Side-chain substitutions in a minibinder against a hemerythrin-like protein

The starting design was a 74-residue minibinder, two helices joined by a short loop, lying along a helical face of the hemerythrin-like domain-containing protein of Endozoicomonas montiporae. Nothing was measured in a laboratory; every structure and effect was a computed prediction.

Target sequence: MDNALYIVWDEDEATGIPVIDEQYRSMVSMINTLYYFIGQDRGDEFLKPVMKMVEQFALLHFATQEEMMLQTGYEQLDEHRKMHQTLLENARQILYEQATPEGAIRALRFLSQWWRKHMNGEDKKFVEHCRKHGEFINAWNAV

Starting design: MSKRFREEVYEALKRVLERFEKVFKVIALRADHGGDIIRELLREFREELPEFLKAVRKARRRERRRRRRRRRRR

Computed backbone of the complex, before any changes:
Amino acid sequence: MDNALYIVWDEDEATGIPVIDEQYRSMVSMINTLYYFIGQDRGDEFLKPVMKMVEQFALLHFATQEEMMLQTGYEQLDEHRKMHQTLLENARQILYEQATPEGAIRALRFLSQWWRKHMNGEDKKFVEHCRKHGEFINAWNAV
Amino acid sequence: MSKRFREEVYEALKRVLERFEKVFKVIALRADHGGDIIRELLREFREELPEFLKAVRKARRRERRRRRRRRRRR
Repeated sequence: MDNALYIVWDEDEATGIPVIDEQYRSMVSMINTLYYFIGQDRGDEFLKPVMKMVEQFALLHFATQEEMMLQTGYEQLDEHRKMHQTLLENARQILYEQATPEGAIRALRFLSQWWRKHMNGEDKKFVEHCRKHGEFINAWNAV
Repeated sequence: MSKRFREEVYEALKRVLERFEKVFKVIALRADHGGDIIRELLREFREELPEFLKAVRKARRRERRRRRRRRRRR
């Protein structure tokens, strides 16, 4: 089953917070890049380059979210940090292991599953919290 | 694999770089508590993302050359 993209970004899932939405779109693009190379029988070749970008992007994304949580007094910050650490630990493990075609498929599945749980779960609660802080959101929307 | 699929993946990666420059200026400006850490992460990502795009681009070119070499040997 070979679709054009592994994850199709759905604008109905957008948070309305441009900083967060662009980070979501960027993560989707990295996951789809791994999928593309798996389909080219080059998953083992691109597993580690993609996972390095995922780790770097995740560090930035998590620091961004945690900063926003601190500035708004979000009470579930520690719970989000635990979810963030889980991704980082798994990404680092994948980077230490020998890259194989089967490993690339497992990494793709892990990233997709983690991404859905993160975006559809705790992030929705955080977005609702942010909407109660309209002046904060307007400042972070400015470019 | 179709031409449309390949272009969509590459074009999406190029847009990551463009969006990164614009949006993350806001992040760097608004960060307070973890501002120094965030600014360092932004600097590191700005250095690494273009190299990743370059690697993806080179991989596309090598695939086209390998297909052409196999046809000529037949």

The binder's first helix ran from target Tyr36 to Trp140, its loop met target Glu67, and its second helix returned across target Leu60, Met53 and Phe37. Substitutions were always made in the binder, on the best design so far, called the template.

The first design put glycine in place of Ala31, tyrosine in place of Phe52, and prolines in place of Phe45 and Arg67. Ala31 had rested against target Glu67, and both phenylalanines against target Met53. With these substitutions, predicted affinity was far lower. No reliable pose emerged, possibly because the prolines disrupted the second helix.

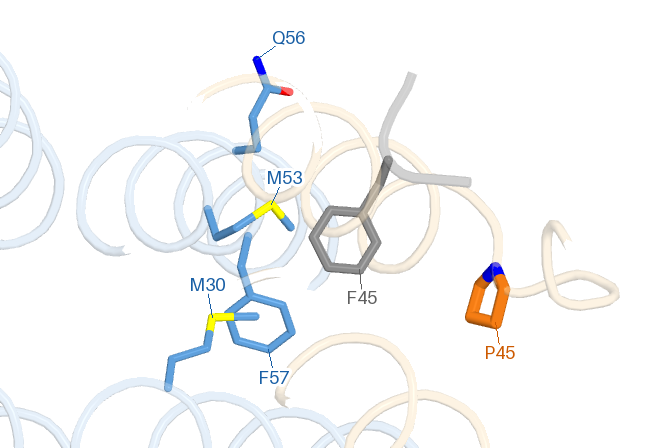
Proline (orange) in place of Phe45 (gray), overlaid on the earlier pose, with target Met30, Met53 and Phe57 (blue). Each close-up shows one of several predicted models, with close polar atoms joined by dashes; the discussion ignores those that don't recur across predictions.

The next design had phenylalanine in place of Arg6, glutamate of Val9, lysine of Val23 and aspartate of Glu63. The old residues had contacted target Tyr36, Thr33, Glu22 and Arg42, respectively. This binder was predicted to outperform the template, and replaced it. Phe6 reached target Phe37, Glu9 met target Asn32, and Lys23 formed a salt bridge with target Glu22. Aromatic packing and the new charge pair may have outweighed the lost bridge to target Arg42.

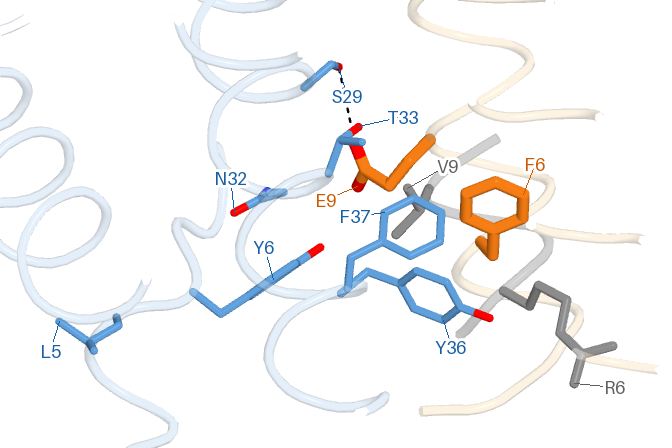
Glutamate in place of Val9 and phenylalanine in place of Arg6, with target Asn32, Tyr36 and Phe37.

Glutamate then went in place of Phe24, Arg60 and Asp63, and valine in place of Ile27. Phe24 had lain against target Gln23 and Leu60, and Ile27 against target Trp140 and its neighbors. The variant showed essentially unchanged predicted binding and was not kept. Glu24 hydrogen-bonded to target Gln23 and Thr64, perhaps compensating for lost packing.

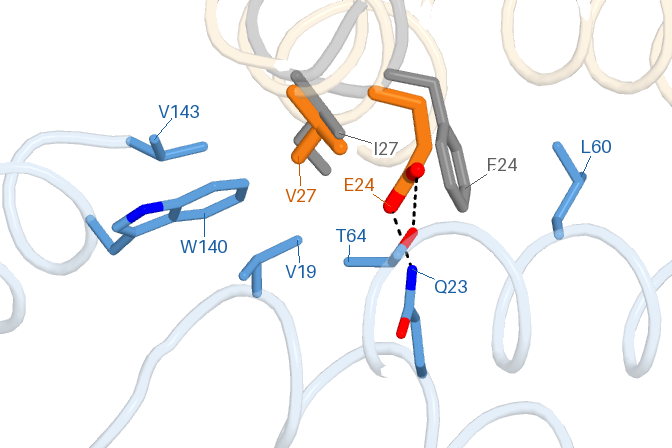
Valine in place of Ile27 and glutamate in place of Phe24, with target Gln23, Thr64 and Trp140.

The fourth design carried valine in place of Phe24, lysine of Arg30 and glutamate of Leu42. Arg30 had hydrogen-bonded to target Ala139, and the others had bordered target Leu60. Once these were in, computed affinity fell sharply. No dependable pose remained; a charge beside that leucine may have been costly.

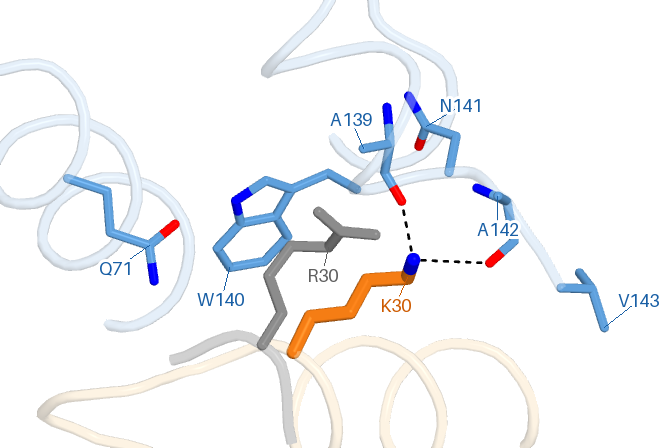
Lysine in place of Arg30, with target Gln71, Ala139 and Trp140.

Next came tyrosine in place of Glu9, arginine of Phe20, and asparagine of both His33 and Arg62. Phe20 had touched target Glu22, Ser26 and Phe57. This binder was predicted to underperform the template badly. It could not be placed reliably, perhaps because arginine suited the hydrophobic surface at target Phe57 poorly.

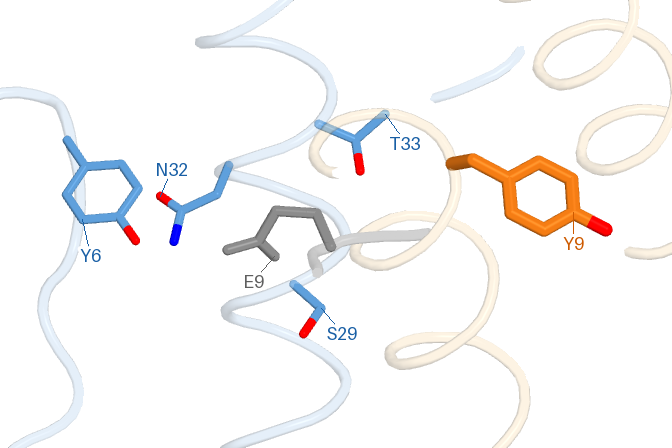
Tyrosine in place of Glu9, overlaid on the earlier pose, with target Tyr6 and Asn32.

The sixth design put glutamate in place of Ala12, isoleucine of Phe20 and alanine of Val26, which had lain by target Ser29, Phe57 and Val143, respectively. The variant showed better predicted binding and became the template. Ile20 kept only the contact with target Phe57, while binder Phe52 gained target Thr33. A smaller hydrophobic residue may have let the helices settle better.

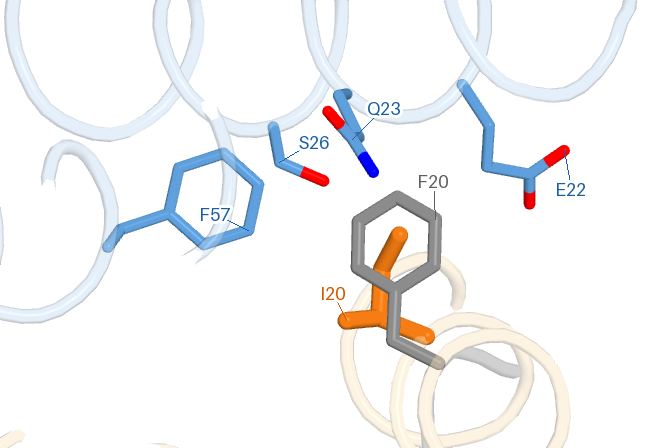
Isoleucine in place of Phe20, with target Ser26 and Phe57.

Arginine in place of Lys3 came with phenylalanine in place of Ile27 and lysine in place of Ala31. Ile27 had nestled among target Val19, Thr64 and Trp140, and Ala31 against target Glu67. With these in the sequence, expected affinity was much lower. No pose was trustworthy, though crowding near the loop was a plausible cause.

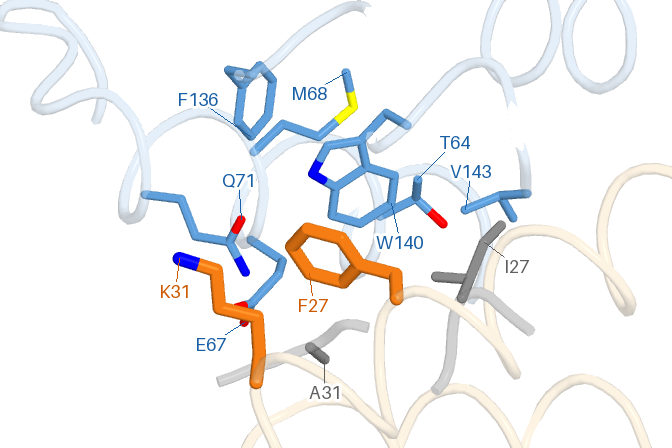
Phenylalanine in place of Ile27 and lysine in place of Ala31, overlaid on the earlier pose, with target Glu67 and Trp140.

The eighth design had leucine in place of Met1, methionine of Lys23, tyrosine of His33 and arginine of Gly34. Lys23 had hydrogen-bonded to target Val143, and His33 and Gly34 to target Glu67. The binder fell below the template in the prediction. Its pose shifted and those hydrogen bonds disappeared, which probably outweighed Met23's new hydrophobic contacts.

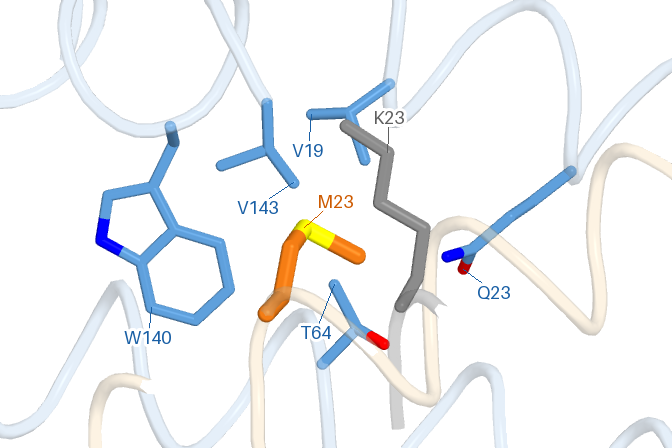
Methionine in place of Lys23, with the old binder overlaid on the new pose beside target Val19, Trp140 and Val143.

Leucine then went in place of Lys3, isoleucine of Phe24, arginine of Ala31 and lysine of Glu47. Only Phe24, around target Leu60, and Ala31, at target Glu67, had made steady contacts. The variant showed far poorer predicted binding. Arg31 found no stable partner and binder Ile27 lost target Val19 and Thr64, suggesting that the long side chain unseated this end.

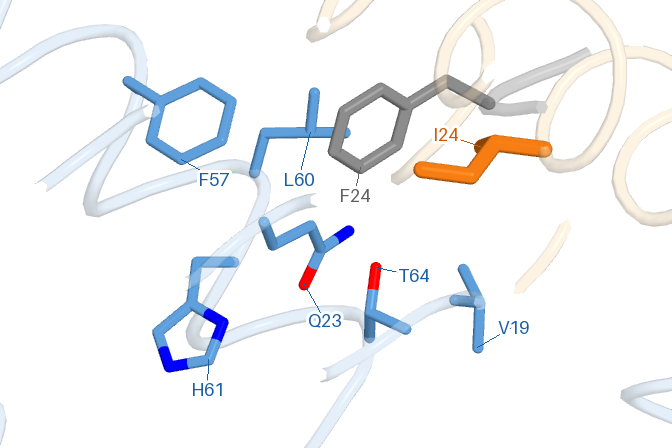
Isoleucine in place of Phe24, with target Gln23, Phe57 and Leu60.

The tenth design carried lysine in place of Glu9, isoleucine of Leu42, and histidine of both Arg62 and Asp63. Glu9 had hydrogen-bonded to target Tyr6 and Asn32, and Arg62 had paired with target Glu45. After these substitutions, modelled affinity was lower. Neither Lys9 nor the histidines held a contact, so lost polar interactions were a likely cause.

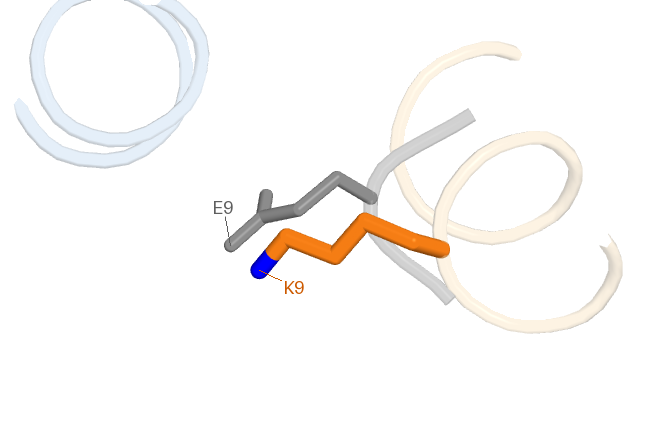
Lysine in place of Glu9, with the old binder overlaid on the new pose and no target residue near enough to draw.

Next were serine in place of Val16, tryptophan of Phe24, and aspartate of both Glu48 and Ala55. The old residues had adjoined target Ser26, Leu60, Lys52 and Phe46, respectively. The binder was predicted to perform like the template, which was retained. Ser16 hydrogen-bonded to target Ser26 and Trp24 to target Glu22, but the added bonds brought no evident benefit.

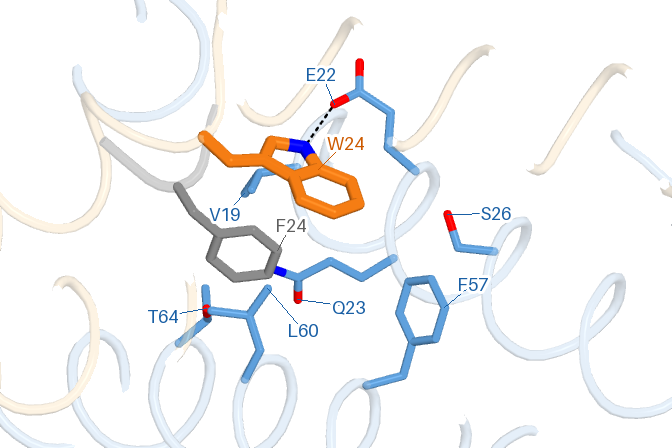
Tryptophan in place of Phe24, with target Glu22, Phe57 and Leu60.

The twelfth design put glutamate in place of Phe5, isoleucine of Phe24, lysine of Glu44 and phenylalanine of Leu49. Phe5 had lacked a steady partner, Glu44 had grazed target Gln56, and Leu49 had touched target Met53. The variant showed better computed binding and became the template. Lys44 lay against target Gln56, Phe49 against target Met53, and binder Met1 gained contacts. Aromatic rings pack well with methionine, which may have helped, although no substitution was isolated.

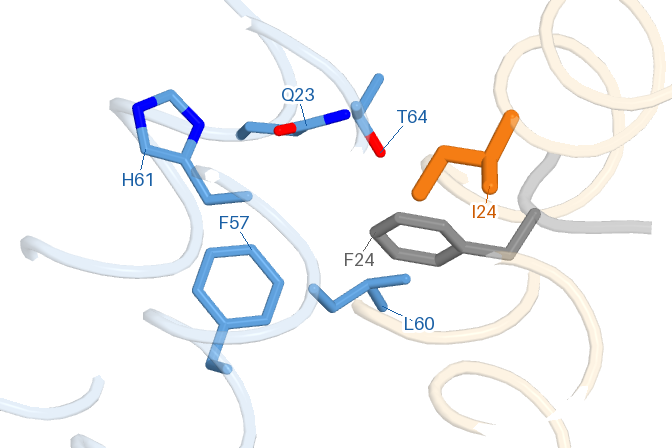
Isoleucine in place of Phe24, with target Gln23, Leu60 and Thr64.

Arginine in place of Glu9 was combined with lysine in place of Ala31 and leucine in place of Ala55. Glu9 had formed a salt bridge with target Arg25, and Ala31 still met target Glu67. With these present, predicted affinity dropped steeply. Both interactions vanished, although Leu55 reached target Phe46 and Pro49. Charge repulsion and loop crowding could each have contributed.

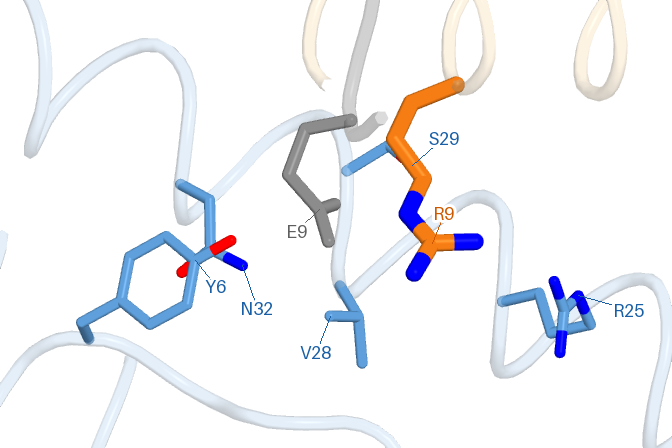
Arginine in place of Glu9, with target Arg25, Ser29 and Asn32.

The fourteenth design had leucine in place of Lys23, tryptophan of Ile27, tyrosine of Arg30 and serine of Lys44. These had contacted target Glu22, Trp140, Ala139 and Gln56, respectively. The binder roughly matched the template in the prediction and was not adopted. Trp27 hydrogen-bonded to target Thr64 and Tyr30 leaned on target Trp140, perhaps offsetting the loss of Lys23's salt bridge.

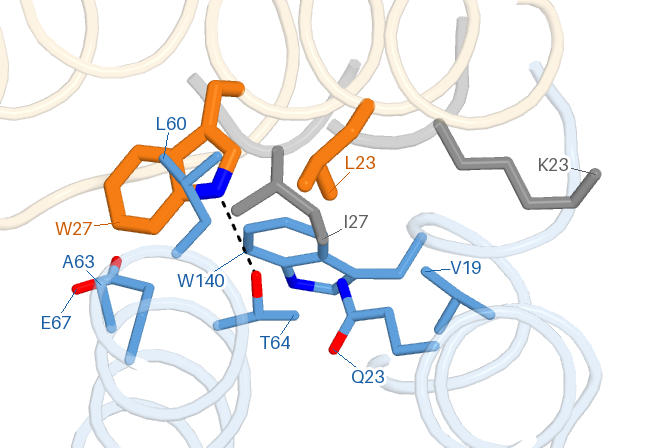
Tryptophan in place of Ile27 and leucine in place of Lys23, with the old binder overlaid on the new pose beside target Thr64 and Trp140.

Methionine then went in place of Phe45 and Arg62, and aspartate in place of Glu48. Phe45 had covered target Met30, Gln56 and Phe57. The variant showed poorer predicted binding. Asp48 gained a salt bridge with target Lys52, but Met45 missed target Met30, suggesting that the ring filled this patch better.

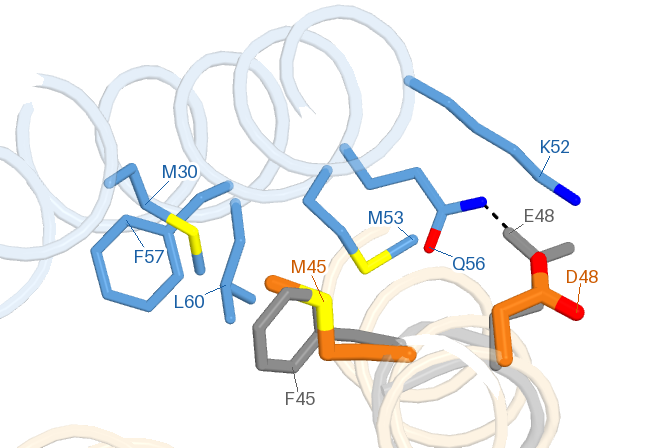
Methionine in place of Phe45 and aspartate in place of Glu48, with target Met30, Lys52 and Phe57.

The sixteenth design carried tryptophan in place of Phe6, glutamate of Arg19 and methionine of Leu42, which had touched target Thr33, Glu22 and Leu60, respectively. Once these were in, expected affinity was far lower. Trp6 contacted only target Tyr36, and Glu19 sat against target Glu22, where like charges probably repelled.

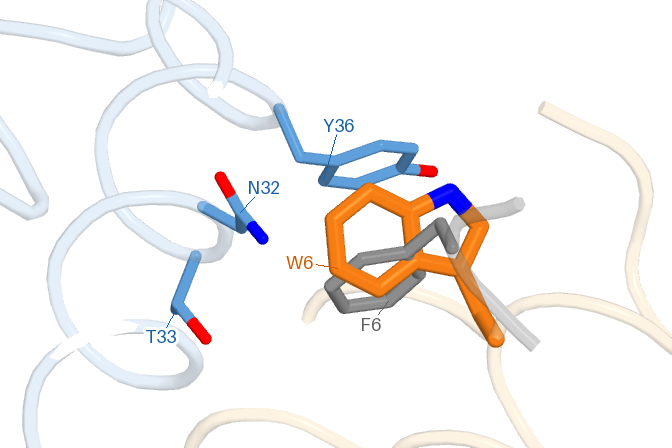
Tryptophan in place of Phe6, with target Thr33 and Tyr36.

Another design put glutamate in place of Ile20, aspartate of Glu48, valine of Phe49 and proline of Arg62. Ile20 had met target Phe57, and Phe49 target Met53. The binder was predicted to fall far short of the template. Glu20 left target Phe57 for polar neighbors; lost hydrophobic packing and a proline within a helix were plausible causes.

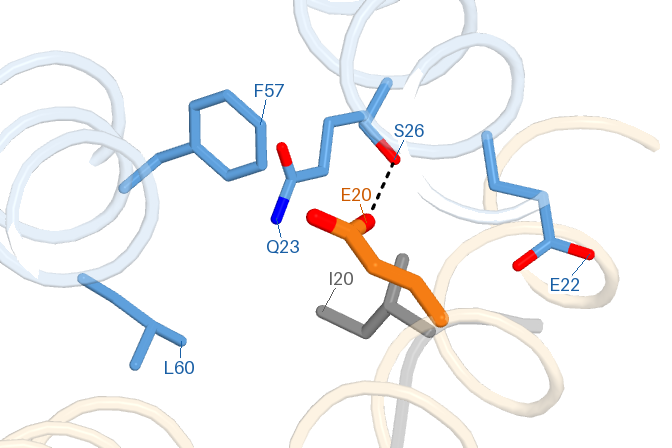
Glutamate in place of Ile20, with target Glu22, Ser26 and Phe57.

The best design overall was the twelfth, which also carried the substitutions of the second and sixth. It had a confidently modelled interface and was predicted to bind far better than the start.

Final design: MSKREFEEEYEELKRVLERIEKKIKAIALRADHGGDIIRELLRKFREEFPEFLKAVRKARRRDRRRRRRRRRRR

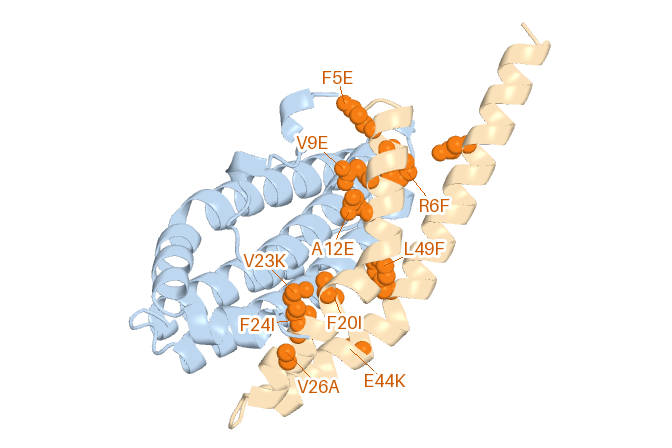
The final complex, with the target pale blue, the binder pale orange and side chains that differ from the start as orange spheres.

The predictions favored a hydrophobic center, with binder Ile20, Leu42, Phe45, Phe49 and Phe52 covering target Met30, Met53, Phe57 and Leu60, flanked by binder Phe6 at target Tyr36 and binder Ile27 at target Trp140. They also favored complementary charges, binder Glu9 by target Arg25 and binder Lys23 by target Glu22, and alanine at loop position 31. Binder positions 24 and 27 accepted varied side chains. Because substitutions came in groups, the features to avoid remained inferences: charge at binder position 20, a positive residue at 9, a negative one at 19, long side chains at 31, and prolines within helices. Every design that replaced binder Leu42 or Arg62 also fared worse, which their contacts did not fully explain.